User: The target is a bacterial RNA polymerase sigma-70 region 4 domain-containing protein.

Target sequence: MIAWRYIDKPAATIAAIKDYNSMRNVINITPQEIKELYDRMISPRTAKITGLPRVWNPRSGEEALAESLDKLDVLQERYRQAIEYMGWFEPAWGALTDEEQHILREFYMTGNQRSGAASRLQCELNYSERQIERLRSKALSRLSLMLFGK

Starting minibinder: SREERGLEVIRRVQRHLREAGQEAYDLIEEHGLWGNPSVFPELFEFVRNNLAIALRVLKAPDEYTDEDIEEVRREILRNLAALKAEIARAQ

Modelled complex:
Amino acid sequence: MIAWRYIDKPAATIAAIKDYNSMRNVINITPQEIKELYDRMISPRTAKITGLPRVWNPRSGEEALAESLDKLDVLQERYRQAIEYMGWFEPAWGALTDEEQHILREFYMTGNQRSGAASRLQCELNYSERQIERLRSKALSRLSLMLFGK
Amino acid sequence: SREERGLEVIRRVQRHLREAGQEAYDLIEEHGLWGNPSVFPELFEFVRNNLAIALRVLKAPDEYTDEDIEEVRREILRNLAALKAEIARAQ
């Protein structure tokens, strides 16, 4: 009922940042997935099934097309969700400075390299560990305010 | 034979579907419209409608006359035209 009041805003902000690459990838790859689905269903492979020994079996072709229409629905909903996420996230993300984005990207968007982010940033920016933490905390607070209003 | 007629109908309709699909993809690629929020729903409808045509033809392809195939071709082109209209508005 009032779960939004108990949301840990810093944790939710971090989760949103961690989702960015996945959501961007959904948007980028879905067009190719649709193209492949379309080409597969109208390809010679469909005709090859019907070209096997003179028995025509439309039932298997119908089932394959029905599965493809179901897959298309899944792709469309996944794409819609990613577009909705980006409409909410990108304006907030774009309001951050380049340095704020860089810091948050190193901490939350580098996958297997996240554990070394503070050290890499200290070396790259010539900042102390405390300074890096202060900048990260500030960037998170600014992003949280824009995403959640607090 | 009916089998030979069915295979010929399938081949002809698949050619029309392939050509329309290739034109749609080439236009979207040329204009950098992949992921465009106004064009992409129309791409989904284009693909959905043309797959539905493929399904309809596959159910009884040997029952399609040459005039039926021509009507299918016109239907495919109408689906393409609807998408192209949205591409034009996005520019």

All structures and binding effects here are computed, and only experiments could confirm them.

Say whether Gln14→Glu + Gly21→Ala hurts or helps binding. In the binder's first helix, Gln14 rests against target Ile42, and Gly21 grazes target Tyr38.

Reply: Neither, by prediction, so the starting design remains the incumbent. Glu14 keeps target Ile42 and adds Ser43, while Ala21 meets target Tyr38. Binder Phe46 loses that tyrosine, so gains and losses may cancel.

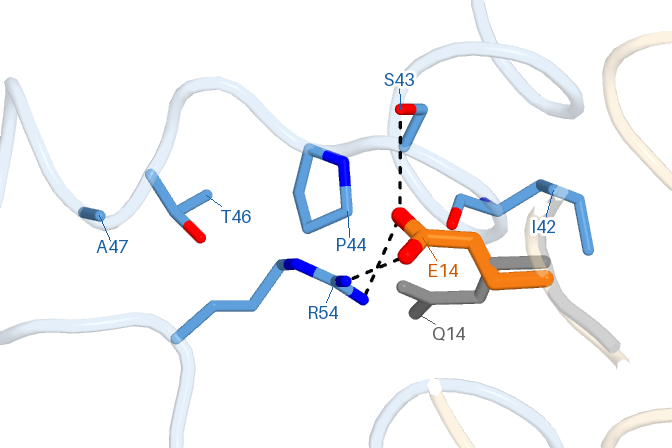
Gln14→Glu near target Ile42 and Ser43, with the old side chain gray, the new one orange and target residues blue. Here and below, any dashes link polar atoms that lie close in one sampled model; the description keeps to bonds found in a majority of the models.

User: Before I put Gln14→Ile + Pro61→Asp on the order sheet, does it hurt binding? Gln14 touches target Ile42, and Pro61, in a loop, touches target Trp56.

Reply: No, it's predicted to be essentially neutral, and the incumbent stays. Ile14 still meets target Ile42, while Asp61 has no lasting contact. Position 14 seems to accept polar or nonpolar side chains that can lie against that isoleucine.

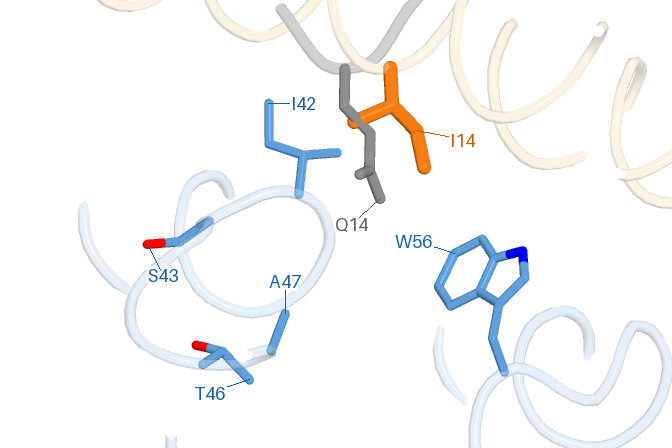
Gln14→Ile with target Ile42, Ser43 and Trp56.

User: Would Lys59→His hurt the binder's grip? This second-helix lysine leans on target Glu62.

Reply: No, modelled binding holds steady, leaving the incumbent in place. His59 makes no stable contact, which suggests that the lysine's touch contributes little.

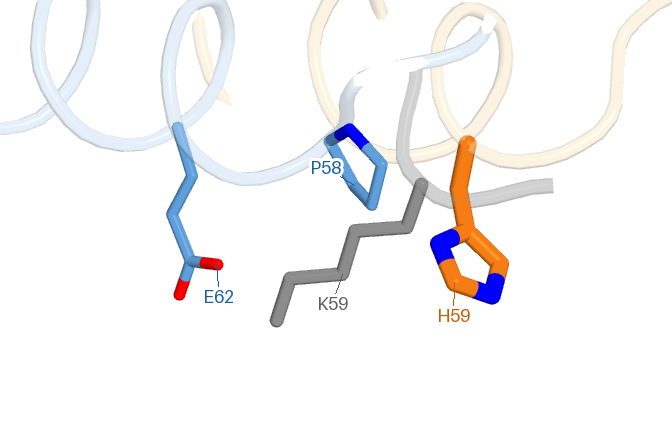
Lys59→His with target Pro58 and Glu62.

User: Does Phe46→His weaken binding? Phe46, in the second helix, lies against target Tyr38.

Reply: Yes, it is predicted to, so Phe46 stays. The variant cannot be placed reliably on the target, so contacts cannot explain the loss. Possibly a smaller, more polar ring supports this part of the binder less well.

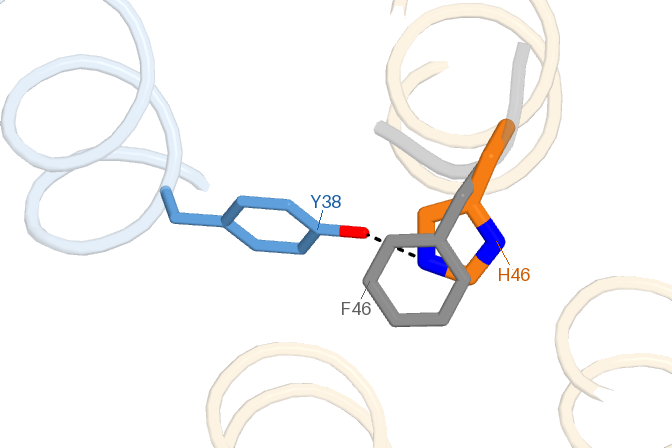
Phe46→His with target Tyr38.

User: Is the binder improved by Phe40→Leu? This second-helix ring touches target Thr30, Pro31, Ile34 and Tyr79.

Reply: It appears so in the predictions, and this variant becomes the incumbent. Leu40 keeps target Pro31 and Tyr79, while binder Leu43 gains target Ile34 and binder Ala54 gains target Leu65. A smaller hydrophobic side chain may let the whole helix settle more snugly.

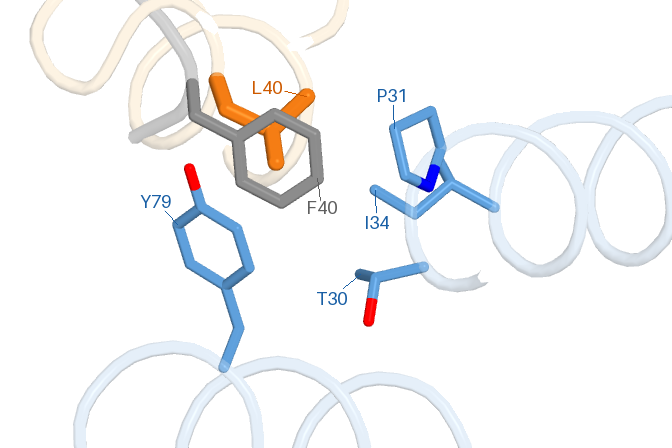
Phe40→Leu among target Thr30, Pro31, Ile34 and Tyr79.

User: Say whether Val47→Met hurts or helps. Val47 sits midway along the second helix, against target Ile34, Tyr38 and Leu72.

Reply: It hurts predicted binding and is dropped. Met47 has the same neighbors, and binder Lys59 gains a salt bridge to target Glu62. However, binder Leu40, Arg48 and Asn50 lose their packing against target Pro31, Leu72 and Tyr38, respectively. The longer side chain probably crowds a tight site.

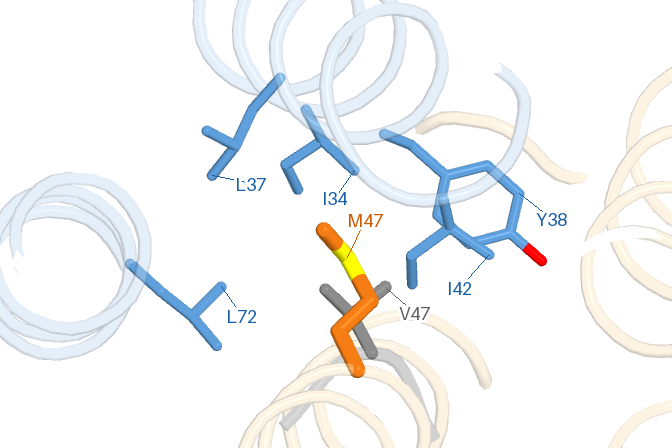
Val47→Met among target Ile34, Tyr38 and Leu72.

User: Before I order Arg18→Pro + Glu45→Pro, does it hurt binding? Arg18, in the first helix, contacts target Ile42, and Glu45, in the second, brushes target Gln76.

Reply: Yes, predicted binding suffers, so neither is kept. The binder shifts, leaving Pro18 skimming target Lys48, Ile49 and Thr50, and Pro45 without a steady partner. New contacts form with target Leu52 and Glu62, but binder Leu17 loses target Tyr38 and Ile42, and binder Ile10 loses target Trp56. Proline cannot donate a helical backbone hydrogen bond, so either mutation could distort its helix.

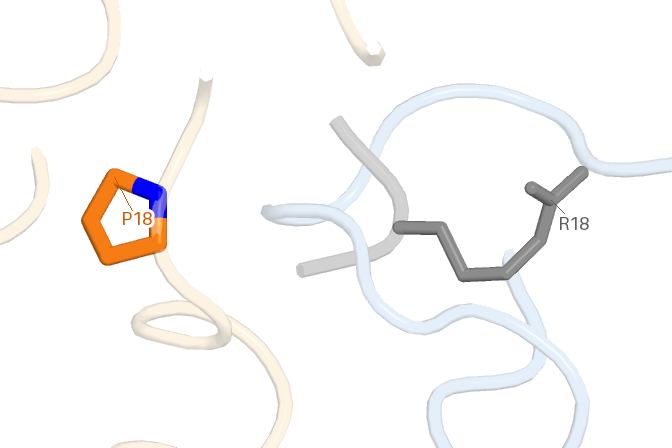
Arg18→Pro, with the old binder laid onto the new pose and no target residue near enough to draw.

User: Would Val47→Ala + Asp62→Glu hurt the grip? Val47 touches target Ile34, Tyr38 and Leu72, while loop residue Asp62 has no regular partner.

Reply: No, binding is expected to hold steady, and the incumbent stands. Ala47 retains only target Leu72, and Glu62 stays unengaged. Position 47 seems to tolerate lost bulk better than added length, though the alanine is not tested alone.

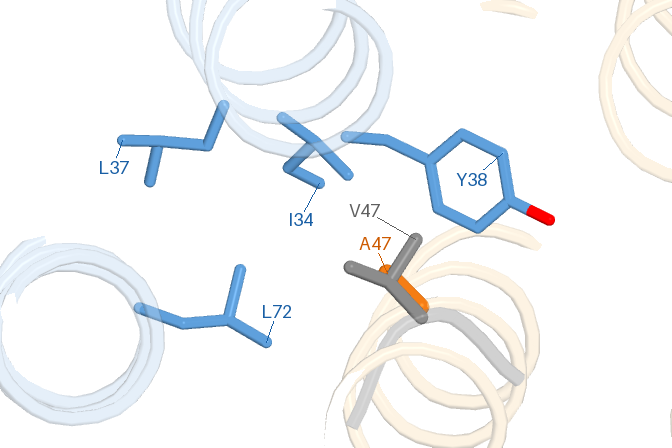
Val47→Ala with target Ile34, Tyr38 and Leu72.

User: Does Ala54→Leu weaken binding? Ala54, in the second helix, touches target Leu65.

Reply: No, it greatly strengthens predicted binding and joins Leu40 in the incumbent. Leu54 still meets target Leu65, probably filling hydrophobic space that a methyl group leaves empty. Elsewhere, binder Gln14 gains a hydrogen bond to the backbone of target Met41, and binder Tyr25 gains one to target Asp39. Binder Phe46 and Leu58 lose touch with target Tyr38 and Gly61, respectively.

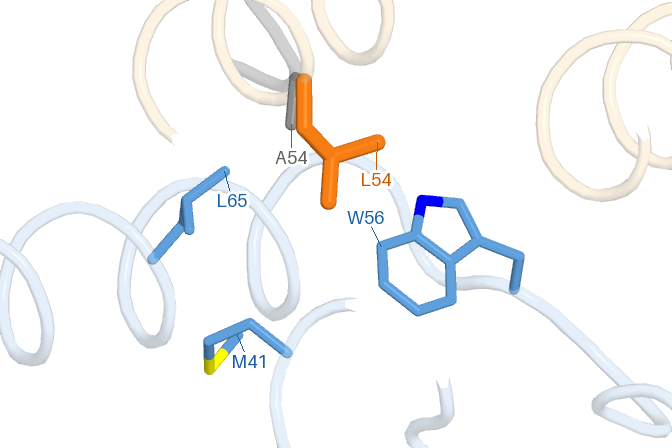
Ala54→Leu with target Met41, Trp56 and Leu65.

User: Is the binder improved by Lys59→Arg? In the incumbent, Lys59 forms a salt bridge with target Glu62.

Reply: It appears not; predicted binding is about the same, so lysine stays. Arg59 keeps the bridge and also lies against the glutamate. Together with the histidine result, this suggests a permissive position.

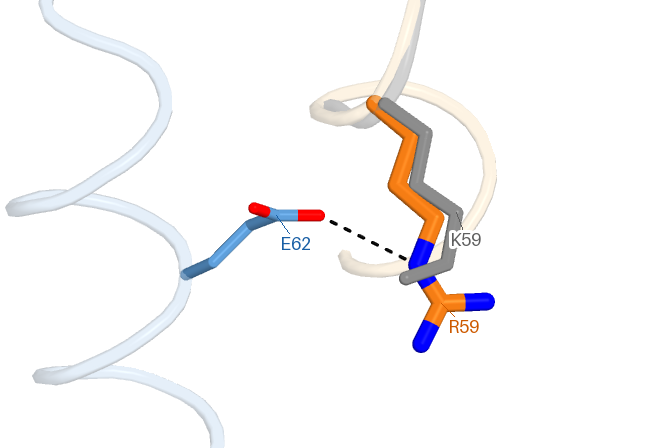
Lys59→Arg beside target Glu62.

User: Say whether Tyr25→Lys hurts or helps. This first-helix tyrosine rests on target Lys35 and hydrogen-bonds to target Asp39.

Reply: It hurts, according to the predictions, and Tyr25 is retained. Lys25 still touches target Lys35 and forms a salt bridge with Asp39. That charge pair may not repay the loss of a broad ring, especially with another positive charge so close.

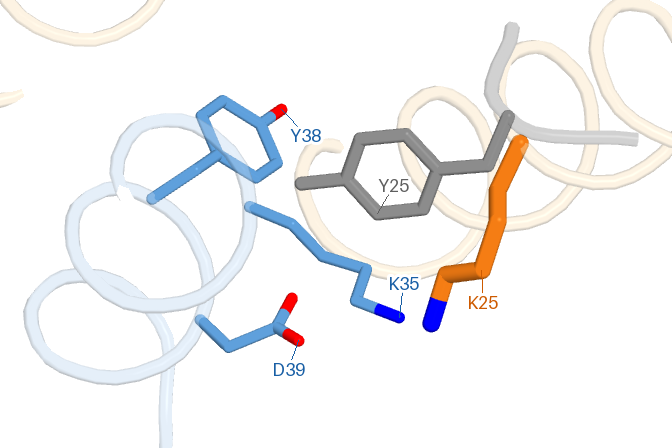
Tyr25→Lys with target Lys35, Tyr38 and Asp39.

User: Before Leu7→Tyr + Pro41→Met goes on the order sheet, does it hurt binding? Leu7, in the first helix, currently has no steady contact, and Pro41, in the second, only grazes target Gln76.

Reply: No, it's actually predicted to help, and both mutations enter the incumbent. Tyr7 meets target Trp56, while binder Met41 reaches across target Gln76, Tyr79 and Arg80. Aromatic packing, broader coverage or removing a proline from a helix could each contribute, but the two mutations' effects cannot be separated.

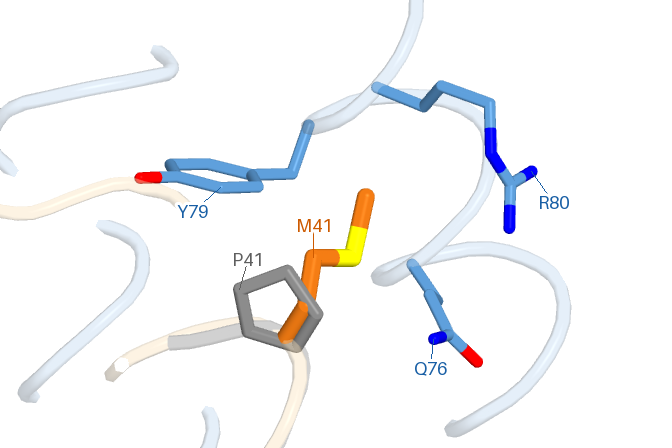
Pro41→Met with target Gln76, Tyr79 and Arg80.

User: Would Arg48→Lys + Lys59→Arg hurt the grip? Second-helix Arg48 touches target Leu72, forms a salt bridge with Asp73 and hydrogen-bonds to Gln76. Binder Lys59 pairs with target Glu62.

Reply: No, computed binding holds steady, and the incumbent is unchanged. Lys48 reproduces the arginine's interactions, and Arg59 keeps its bridge. Either long, positive side chain apparently suits these acidic partners.

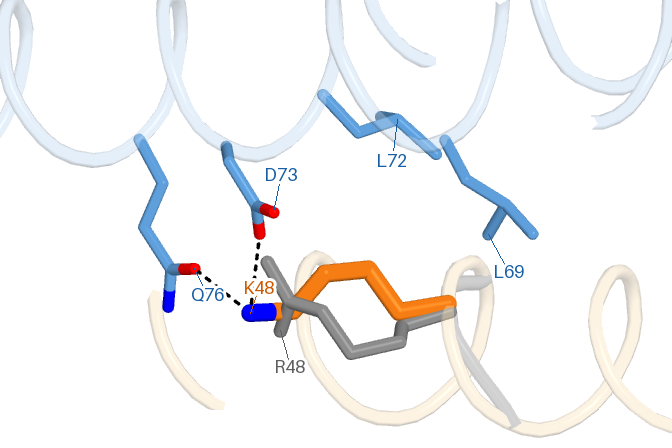
Arg48→Lys with target Leu72, Asp73 and Gln76.

User: Does Arg18→Val + Pro37→Phe weaken binding? Arg18 now touches target Ile42 and Pro44 and hydrogen-bonds to the Ile42 backbone. Pro37, early in the binder's second helix, touches target Ile83.

Reply: No, predicted binding looks unaffected, and neither is carried forward. Val18 keeps only the packing against target Ile42, and binder Gln14 loses its hydrogen bond. Phe37 touches target Tyr79 as well as Ile83, which may offset those losses.

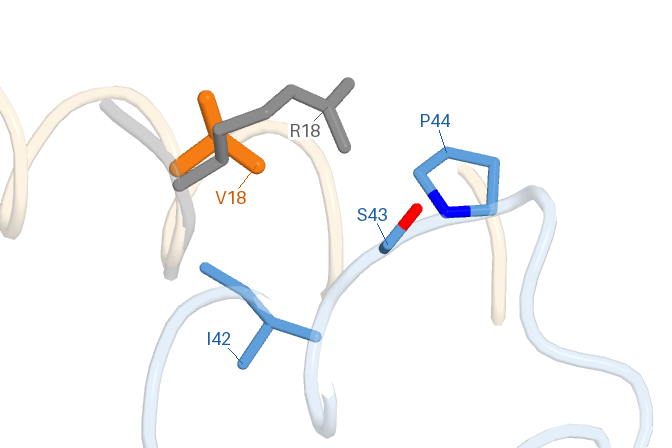
Arg18→Val with target Ile42, Ser43 and Pro44.

User: Is the binder improved by Leu40→Tyr + Leu51→Arg? In the second helix, Leu40 now contacts target Thr30, Pro31, Ile34 and Tyr79, while Leu51 nestles among target Tyr38, Met41, Leu65 and Leu69.

Reply: It appears not; predicted binding worsens sharply, and both leucines stay. Tyr40 keeps its neighbors and hydrogen-bonds to the backbone of target Ile27. Arg51 loses target Tyr38 but hydrogen-bonds to target Ser68 and the Leu65 backbone. Binder Gln14, Arg18 and Tyr25 lose their previous hydrogen bonds. Burying a charge in a hydrophobic patch is a likely cost, as is restoring a ring at position 40, but neither is isolated.

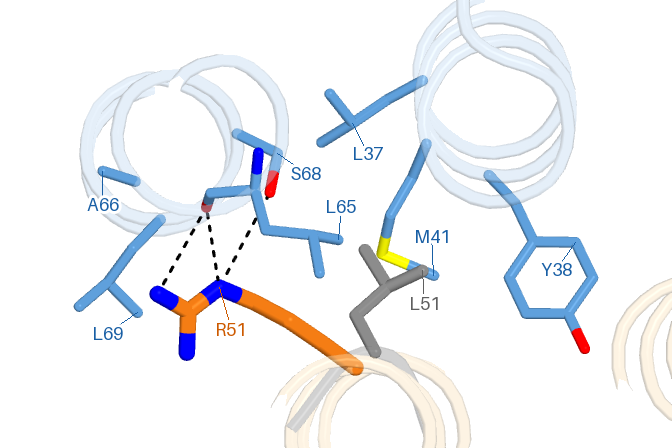
Leu51→Arg among target Tyr38, Met41, Leu65, Ser68 and Leu69.

User: Say whether Gly21→Val + Val47→Ile hurts or helps. Gly21 scarcely reaches target Tyr38, and Val47 sits against target Ile34, Tyr38 and Leu72.

Reply: Neither, as modelled, so the incumbent stays. Ile47 keeps the same partners, and Val21 meets target Tyr38. Binder Tyr7 gains target Val55, but binder Leu17 and Tyr25 lose hydrogen bonds to target Tyr38 and Asp39. Compact, branched isoleucine may fit where the longer methionine does not.

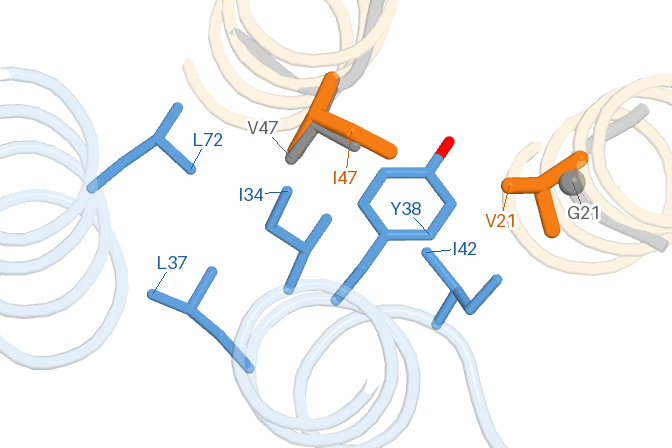
Val47→Ile + Gly21→Val with target Ile34, Tyr38, Ile42 and Leu72.

User: Which design comes out best overall?

Reply: The variant carrying Leu7→Tyr + Phe40→Leu + Pro41→Met + Ala54→Leu. It is predicted to bind far better than the start, and its interface is modelled with confidence.

Its sequence: SREERGYEVIRRVQRHLREAGQEAYDLIEEHGLWGNPSVLMELFEFVRNNLAILLRVLKAPDEYTDEDIEEVRREILRNLAALKAEIARAQ

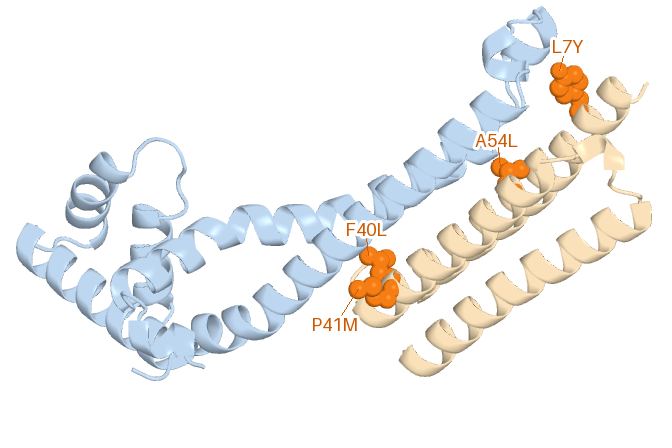
The whole final complex, with the target pale blue, the binder pale orange and side chains that differ from the start as orange spheres.

User: What does this target want from a binder?

Reply: The predictions favor a hydrophobic second helix lying along target Ile34, Tyr38, Leu65, Leu72 and Tyr79. On the binder, that means leucine at 40 and especially at 54, with a compact side chain at 47. Phe44 and Leu51 make broad contacts there, though neither is tested alone. Binder Tyr7 and Met41 are favored as a pair, reaching target Trp56 and the surface around Tyr79.

Around that core, the favored binder keeps Phe46, has Tyr25 against target Lys35 and Asp39, and offers arginine or lysine at 48 to target Asp73. Binder positions 14, 21 and 59 look tolerant.

The predictions disfavor methionine at 47, histidine at 46, lysine at 25, prolines together at 18 and 45, and above all Tyr40 combined with Arg51. They tend to reward well-fitted hydrophobic packing more than an added hydrogen bond or salt bridge that disturbs it.